Design review of a minibinder against bacterial single-stranded DNA-binding protein

The target is a bacterial single-stranded DNA-binding protein, with the sequence: MAVGRGTLNKVLLIGRLGADPEYRVAPNGAPVVNFNLATNIVWRDQEGNQQERTDWHRVVAWRQLAETANQFLKKGSRVYVEGRLQTRTYEDRNGVRRWVTEVVAEKIQFLDTKGEVTVEEEPAPPPPEMLEESPEEDIPF

The starting minibinder is: GPEEESARAAERLGETYRGITRRYLDELEALERRGEDSDAAVQALYRDMERDFDDAWLDFMEAQQ

The two are predicted to dock like this:
Amino acid sequence: MAVGRGTLNKVLLIGRLGADPEYRVAPNGAPVVNFNLATNIVWRDQEGNQQERTDWHRVVAWRQLAETANQFLKKGSRVYVEGRLQTRTYEDRNGVRRWVTEVVAEKIQFLDTKGEVTVEEEPAPPPPEMLEESPEEDIPF
Amino acid sequence: GPEEESARAAERLGETYRGITRRYLDELEALERRGEDSDAAVQALYRDMERDFDDAWLDFMEAQQ
């Protein structure tokens, strides 16, 4: 799927992986990888004390990006990710509807391996989930 | 500190993911051995794995609040 005309959906992140990537092959044969990426915000409060907050992002990558990420990324790897937000619903094991937002990677650059430049690749849109995303909308909201 | 504890929790989430993936692969192999690996059955297993990933991620995010 592609972003519709008259909209913009772009995410840019630099951060570190919290654990090794999780690689698998979907039933349609497409490689997919997930990894959790930490970004930090640092500021000073009214009293002059330095504060820090970590935000976690769930990143998904497909096909060649998935294979390259799985090959080169590990826990603690520093990476640049460019992609888009995708929000989908699913039913949890208790039958309760929940929402998950992911960053679908379109470009990954490995910042710990100087001289090795990641392939820039626009992945195909992720496969629709069978229950939650595939038939109802061209643009999930 | 709290940021290091958050990083350790994220690492444990990665370990949980690996367990979920291994179970899916084991169950898929079992279906294949029994000749019960219809497209519908395989997709149902994959969807169950995806649900387990999603549940684990959201539980982790809620615990970070």

Every structure and binding effect described here is a computed prediction, and nothing has been measured.

The first step changes the binder's methionine 49 to alanine, and the design comes out behind in the prediction. The mutation shortens a hydrophobic side chain on the second helix. Neither version can be placed reliably on the target, so no contact explains the loss. The starting design remains the baseline.

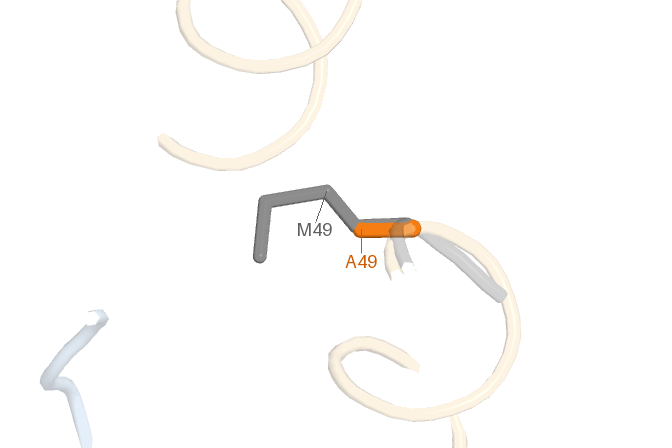
Methionine 49 to alanine, with the old binder laid onto the new pose and no target residue near enough to draw; close-ups show the old side chain in gray, the new in orange and target residues in blue. In every panel, a dashed line is a polar contact in that particular model; some don't hold up in repeat predictions, and the text doesn't count them.

Step two pairs arginine 51 to phenylalanine with phenylalanine 60 to leucine, and predicted affinity falls. The second helix loses a positive charge and has an aromatic ring moved along it. The binder's placement is still uncertain, leaving the cause unknown, and both mutations are dropped.

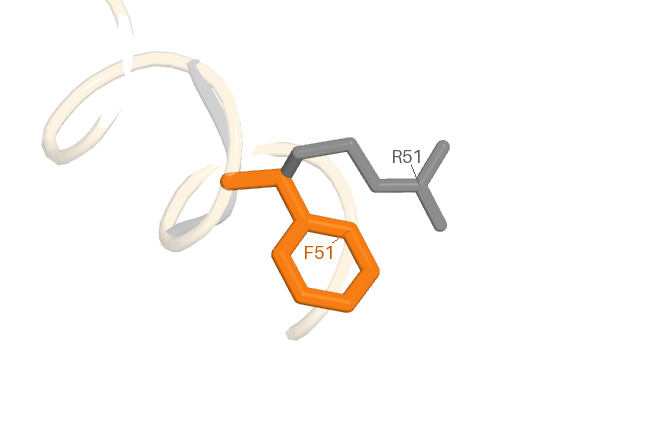
Arginine 51 to phenylalanine, with the old binder laid onto the new pose and no target residue near enough to draw.

With glutamate 3 to serine and glutamate 50 to glutamine, step three comes out ahead in the prediction, and the binder now settles into a defined position. Ser3, in the N-terminal loop, makes no lasting contact, while Gln50 on the second helix only grazes the target's Arg24. Shedding negative charge may help, but these contacts do not explain the gain or show which mutation supplies it. Both enter the baseline.

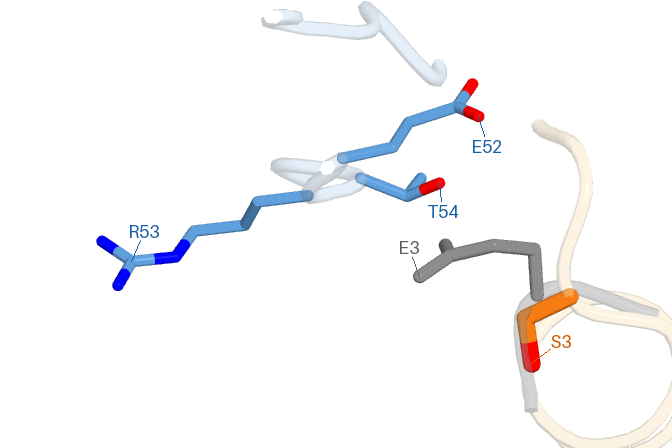
Glutamate 3 to serine, with the target's Glu52, Arg53 and Thr54.

Step four makes alanine 10 to proline and aspartate 54 to glycine, and predicted affinity falls sharply. In the baseline, Ala10 on the first helix rests against the target's Trp56. Asp54 on the second forms salt bridges with the target's Arg58 and Arg88 and lies against Tyr90 and Val100, though it is also near the like-charged Glu102. The variant has no dependable placement. Losing the bridges could account for that, but proline and glycine both tend to destabilize helices. Neither is kept.

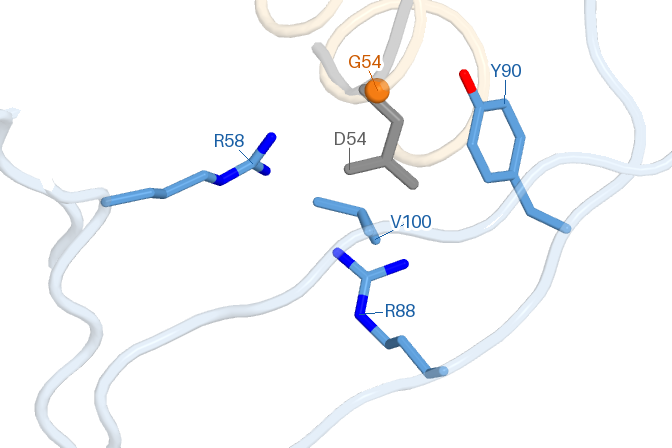
Aspartate 54 to glycine, laid onto the earlier design's pose, with the target's Arg58, Arg88, Tyr90 and Val100.

Methionine 49 to histidine and glutamate 62 to arginine put step five far behind in the prediction. The binder's Met49 had leaned on the target's Arg24, and its Glu62 had paired with the target's Arg98. Histidine is more polar and less flexible than methionine, and arginine would turn an attraction into a repulsion. Either might explain why the position on the target becomes uncertain, and the baseline stands.

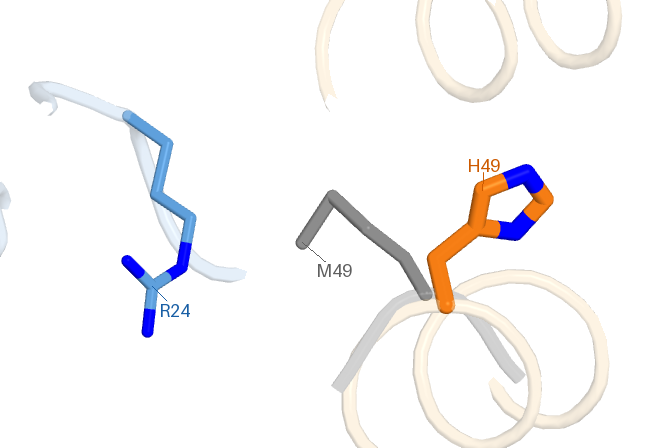
Methionine 49 to histidine, laid onto the earlier design's pose, with the target's Arg24.

Step six changes only isoleucine 20 to leucine, and predicted affinity drops steeply. Ile20, on the first helix, has no regular contact with the target, yet the leucine variant loses its defined placement. The contacts offer no explanation, although a change in how the binder's helices fit together is possible. Isoleucine stays.

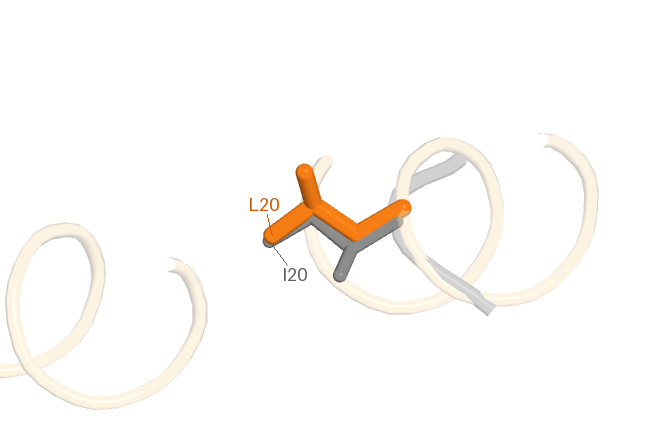
Isoleucine 20 to leucine, laid onto the earlier design's pose, with no target residue near enough to draw.

In step seven, arginine 18 to lysine and alanine 41 to serine raise predicted affinity. Lys18 on the first helix keeps a positive charge at the edge of the target's Asp20 and Glu22, brushing them as arginine did. Position 41, on the second helix, has no steady contact in either form. The visible gain lies elsewhere, in a hydrogen bond from the binder's Gln50 to the target's Arg24, which suggests a small adjustment in fit. Both mutations are carried forward.

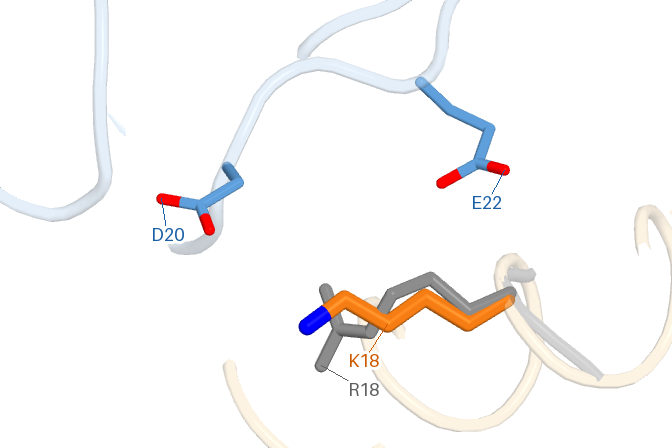
Arginine 18 to lysine, with the target's Asp20 and Glu22.

Step eight combines alanine 10 to tryptophan with tyrosine 46 to glutamate and comes out far behind in the prediction. Ala10 had nestled against the target's Gly18 and Trp56, where a bulky ring may not fit. Tyr46, on the second helix, had hydrogen bonded to the target's Arg24 and covered Arg24, Ala26 and Pro27. Glutamate could pair with an arginine but offers little for that nonpolar patch. The variant cannot be reliably placed and is set aside.

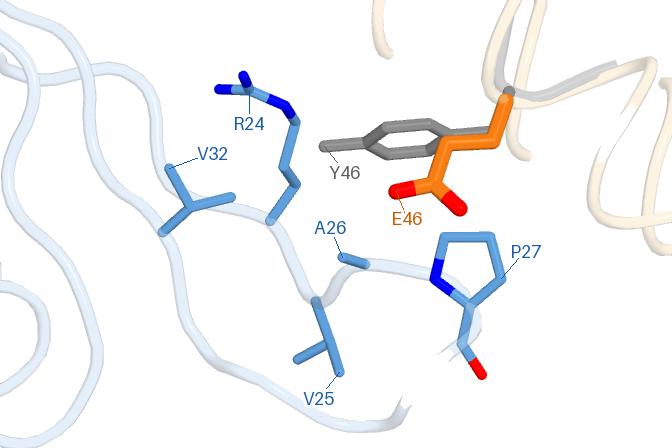
Tyrosine 46 to glutamate, laid onto the earlier design's pose, with the target's Arg24, Val25, Ala26, Pro27 and Val32.

Predicted affinity rises greatly in step nine, phenylalanine 53 to glutamine. From the second helix, the phenyl ring had pressed against the target's Glu22 and Arg24, whereas glutamine makes only light contact with those residues and with Asn34 and Arg58. This patch is charged and polar, so a slimmer amide probably suits it better than a ring that shields charges from water without offering hydrogen bonds. The mutation is alone, so the credit is its own, and Gln53 joins the baseline.

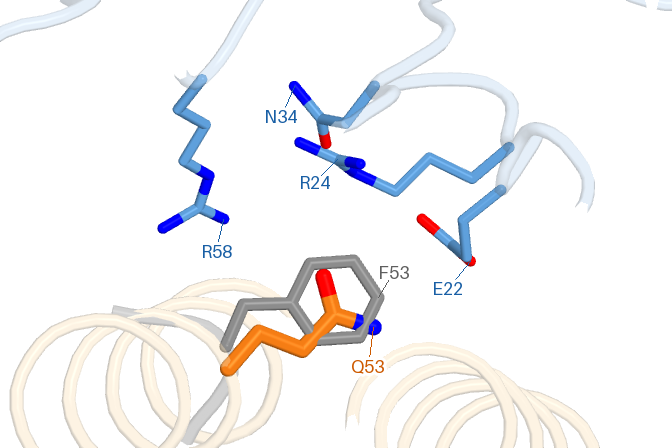
Phenylalanine 53 to glutamine, with the target's Glu22, Arg24, Asn34 and Arg58.

Step ten, tyrosine 46 to methionine with leucine 58 to isoleucine, lands far behind in the prediction. Met46 still reaches the target's Ala26 and Pro27 but gives up both the hydrogen bond and the packing with Arg24, and the binder's Val42 comes away from Pro27. Ile58 touches the same target residues as leucine did: Tyr90, Arg98 and Val100. The lost contacts point to position 46, though isoleucine's branching may also cost something in a helix. Both are discarded.

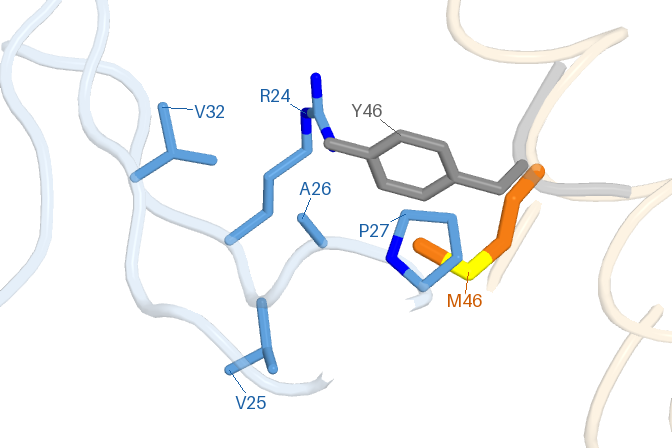
Tyrosine 46 to methionine, with the target's Arg24, Val25, Ala26, Pro27 and Val32.

Glutamine 65 to threonine leaves predicted affinity about level in step eleven. This is the binder's C-terminal residue, and neither side chain holds on to the target, which fits the lack of effect. The baseline keeps glutamine.

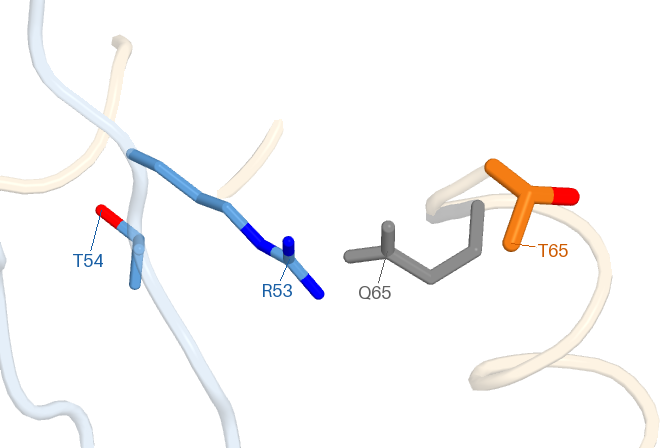
Glutamine 65 to threonine, with the target's Arg53 and Thr54.

Step twelve brings glutamate 11 to leucine and alanine 56 to valine, and predicted affinity falls. Glu11 on the first helix had lain along the target's Lys75 and formed a salt bridge with it, while leucine merely skims Gly18, Ala19 and Lys75. Position 56 stays clear of the target, but the neighboring Asp55 loses its packing against the target's Arg93. The missing bridge is a plausible cause, although valine may contribute. Neither mutation is retained.

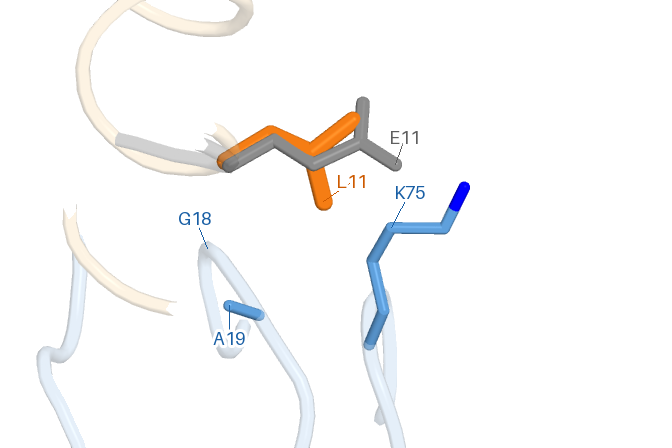
Glutamate 11 to leucine, with the target's Gly18, Ala19 and Lys75.

For step thirteen, serine 6 to tyrosine and aspartate 55 to asparagine send the design far behind in the prediction. The small Ser6 on the first helix had hydrogen bonded to the target's Trp56. Tyrosine finds no stable contact, and the binder's Gly1 and Pro2 also let go of the target's Glu52, Thr54 and Trp56. Asn55 preserves the hydrogen bonding and packing with the target's Tyr90 but loses Asp92 and Arg93, including the salt bridge to the latter. With both regions disturbed, the cost cannot be divided, and the baseline holds.

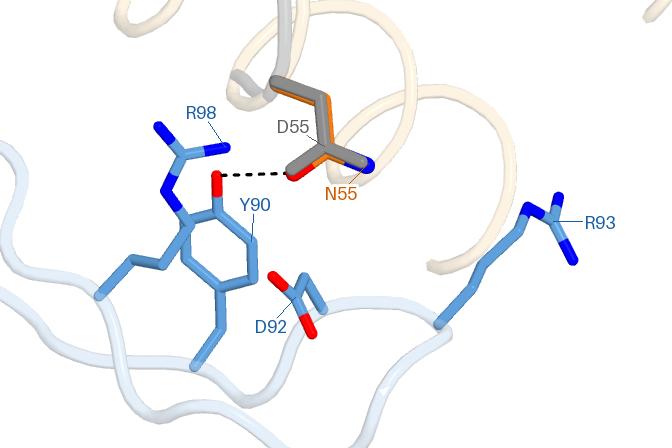
Aspartate 55 to asparagine, with the target's Tyr90, Asp92, Arg93 and Arg98.

Step fourteen tries threonine 21 to lysine with tyrosine 46 to isoleucine, and the fall in predicted affinity is large. On the first helix, Lys21 trades threonine's hydrogen bond to the target's Glu22 for a salt bridge and adds a bond to the Tyr23 backbone. Ile46, however, touches only the target's Pro27, abandoning Arg24 and Ala26. The binder's Pro2, Val42 and Asp55 lose contacts too. The new bridge looks favorable, so removing tyrosine is the likelier cause, and the pair is dropped.

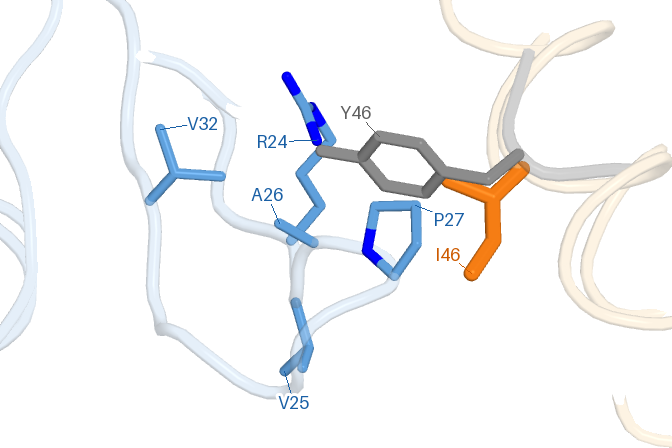
Tyrosine 46 to isoleucine, with the target's Arg24, Val25, Ala26, Pro27 and Val32.

Step fifteen, aspartate 59 to asparagine, comes out roughly even in the prediction. Asp59 on the second helix loses its salt bridge to the target's Arg93. The binder's Asp55 also releases Arg93, which ends up near the binder's positive Arg23 and Arg51. That so much changes at so little cost suggests this target loop residue is a dispensable partner. The baseline is unchanged.

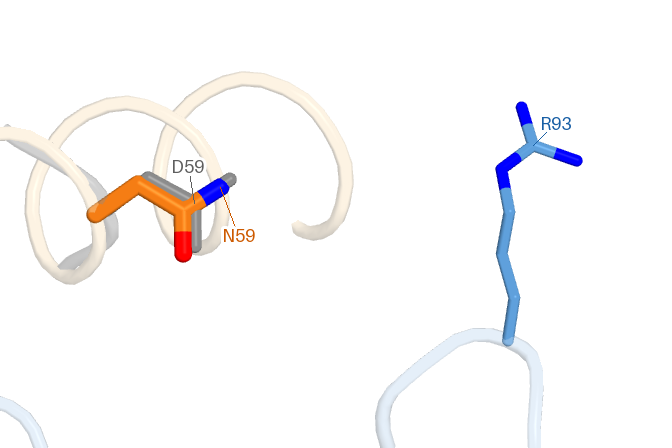
Aspartate 59 to asparagine, with the target's Arg93.

Predicted affinity falls with methionine 49 to proline in step sixteen. The contact with the target's Arg24 disappears and the binder's Val42 leaves Pro27, although Gln53 gains a hydrogen bond to Arg24. Proline may distort the helix, but alanine also fell behind here, so the long methionine side chain itself probably matters. It stays.

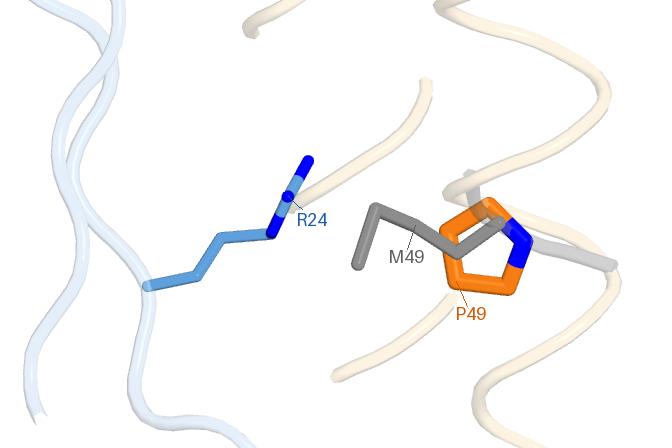
Methionine 49 to proline, with the target's Arg24.

Step seventeen changes proline 2 to arginine, with little effect on predicted affinity. Pro2 had rested on the target's Thr54 and Trp56. Arginine makes no persistent contact, and the binder's Gly1 loses its backbone hydrogen bond to the target's Glu52. The N-terminal tip therefore seems to add little, and the mutation is not adopted.

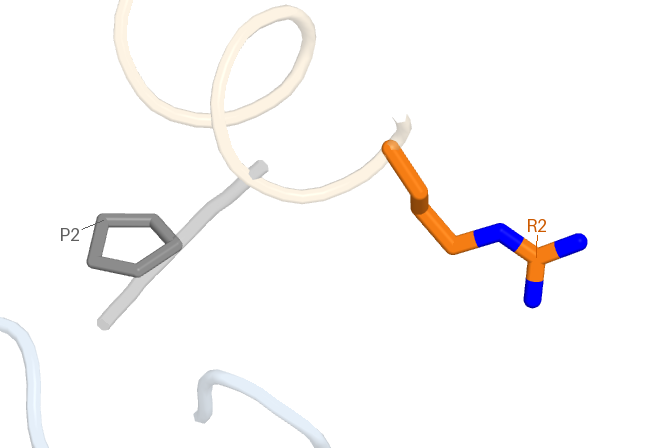
Proline 2 to arginine, with the old binder laid onto the new pose and no target residue near enough to draw.

In step eighteen, proline 2 to glutamate and threonine 21 to tyrosine come out about level in the prediction. The tip detaches again. Tyr21 leaves the target's Glu22 to lie against Arg24 and hydrogen bond to the Val25 backbone, while the binder's Tyr46 loses its hold on Arg24. One tyrosine may be standing in for the other on that arginine. The baseline is retained.

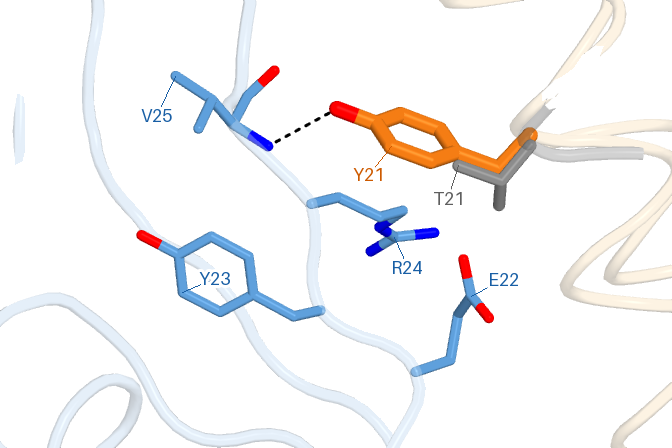
Threonine 21 to tyrosine, with the target's Glu22, Tyr23, Arg24 and Val25.

The best design is the baseline from step nine. It carries glutamate 3 to serine, arginine 18 to lysine, alanine 41 to serine, glutamate 50 to glutamine and phenylalanine 53 to glutamine. It comes out far ahead of the start in the prediction, with a confidently modelled interface.

Its sequence is: GPSEESARAAERLGETYKGITRRYLDELEALERRGEDSDASVQALYRDMQRDQDDAWLDFMEAQQ

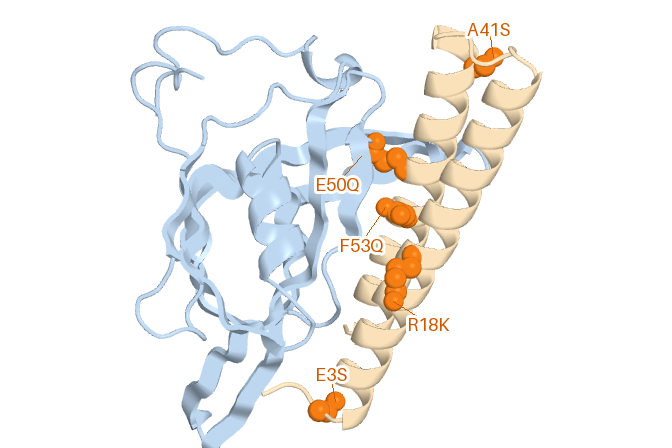
The whole final complex, with the target in pale blue, the binder in pale orange and side chains that differ from the start as orange spheres.

The predictions favor a binder whose second helix carries most of the interface across the target's strands. The clearest preference is for polar glutamine over phenylalanine at binder position 53, facing the target's Glu22 and Arg24. Nearby, they favor a long, flexible Met49 against Arg24 and an aromatic, hydrogen-bonding Tyr46 spanning Arg24, Ala26 and Pro27. Further along, the model places the binder's acidic Asp54 against the target's Arg58 and Arg88, Asp55 and Leu58 against Tyr90, and Trp57 and Phe60 against Trp56. On the first helix, the predictions favor small residues at 6 and 10 beside the target's Trp56, and an acid at 11 for Lys75. Of these positions, only 49 and 53 were changed alone, and Trp57 was never varied, so the rest are inferences from paired mutations and contacts.

The predictions disfavor proline or glycine substitutions within the helices, bulky rings at 6 and 10, nonaromatic replacements for Tyr46, and leucine in place of Ile20 despite its lack of steady target contact. They leave the most freedom at binder positions 2, 59 and 65, where mutations barely move predicted affinity.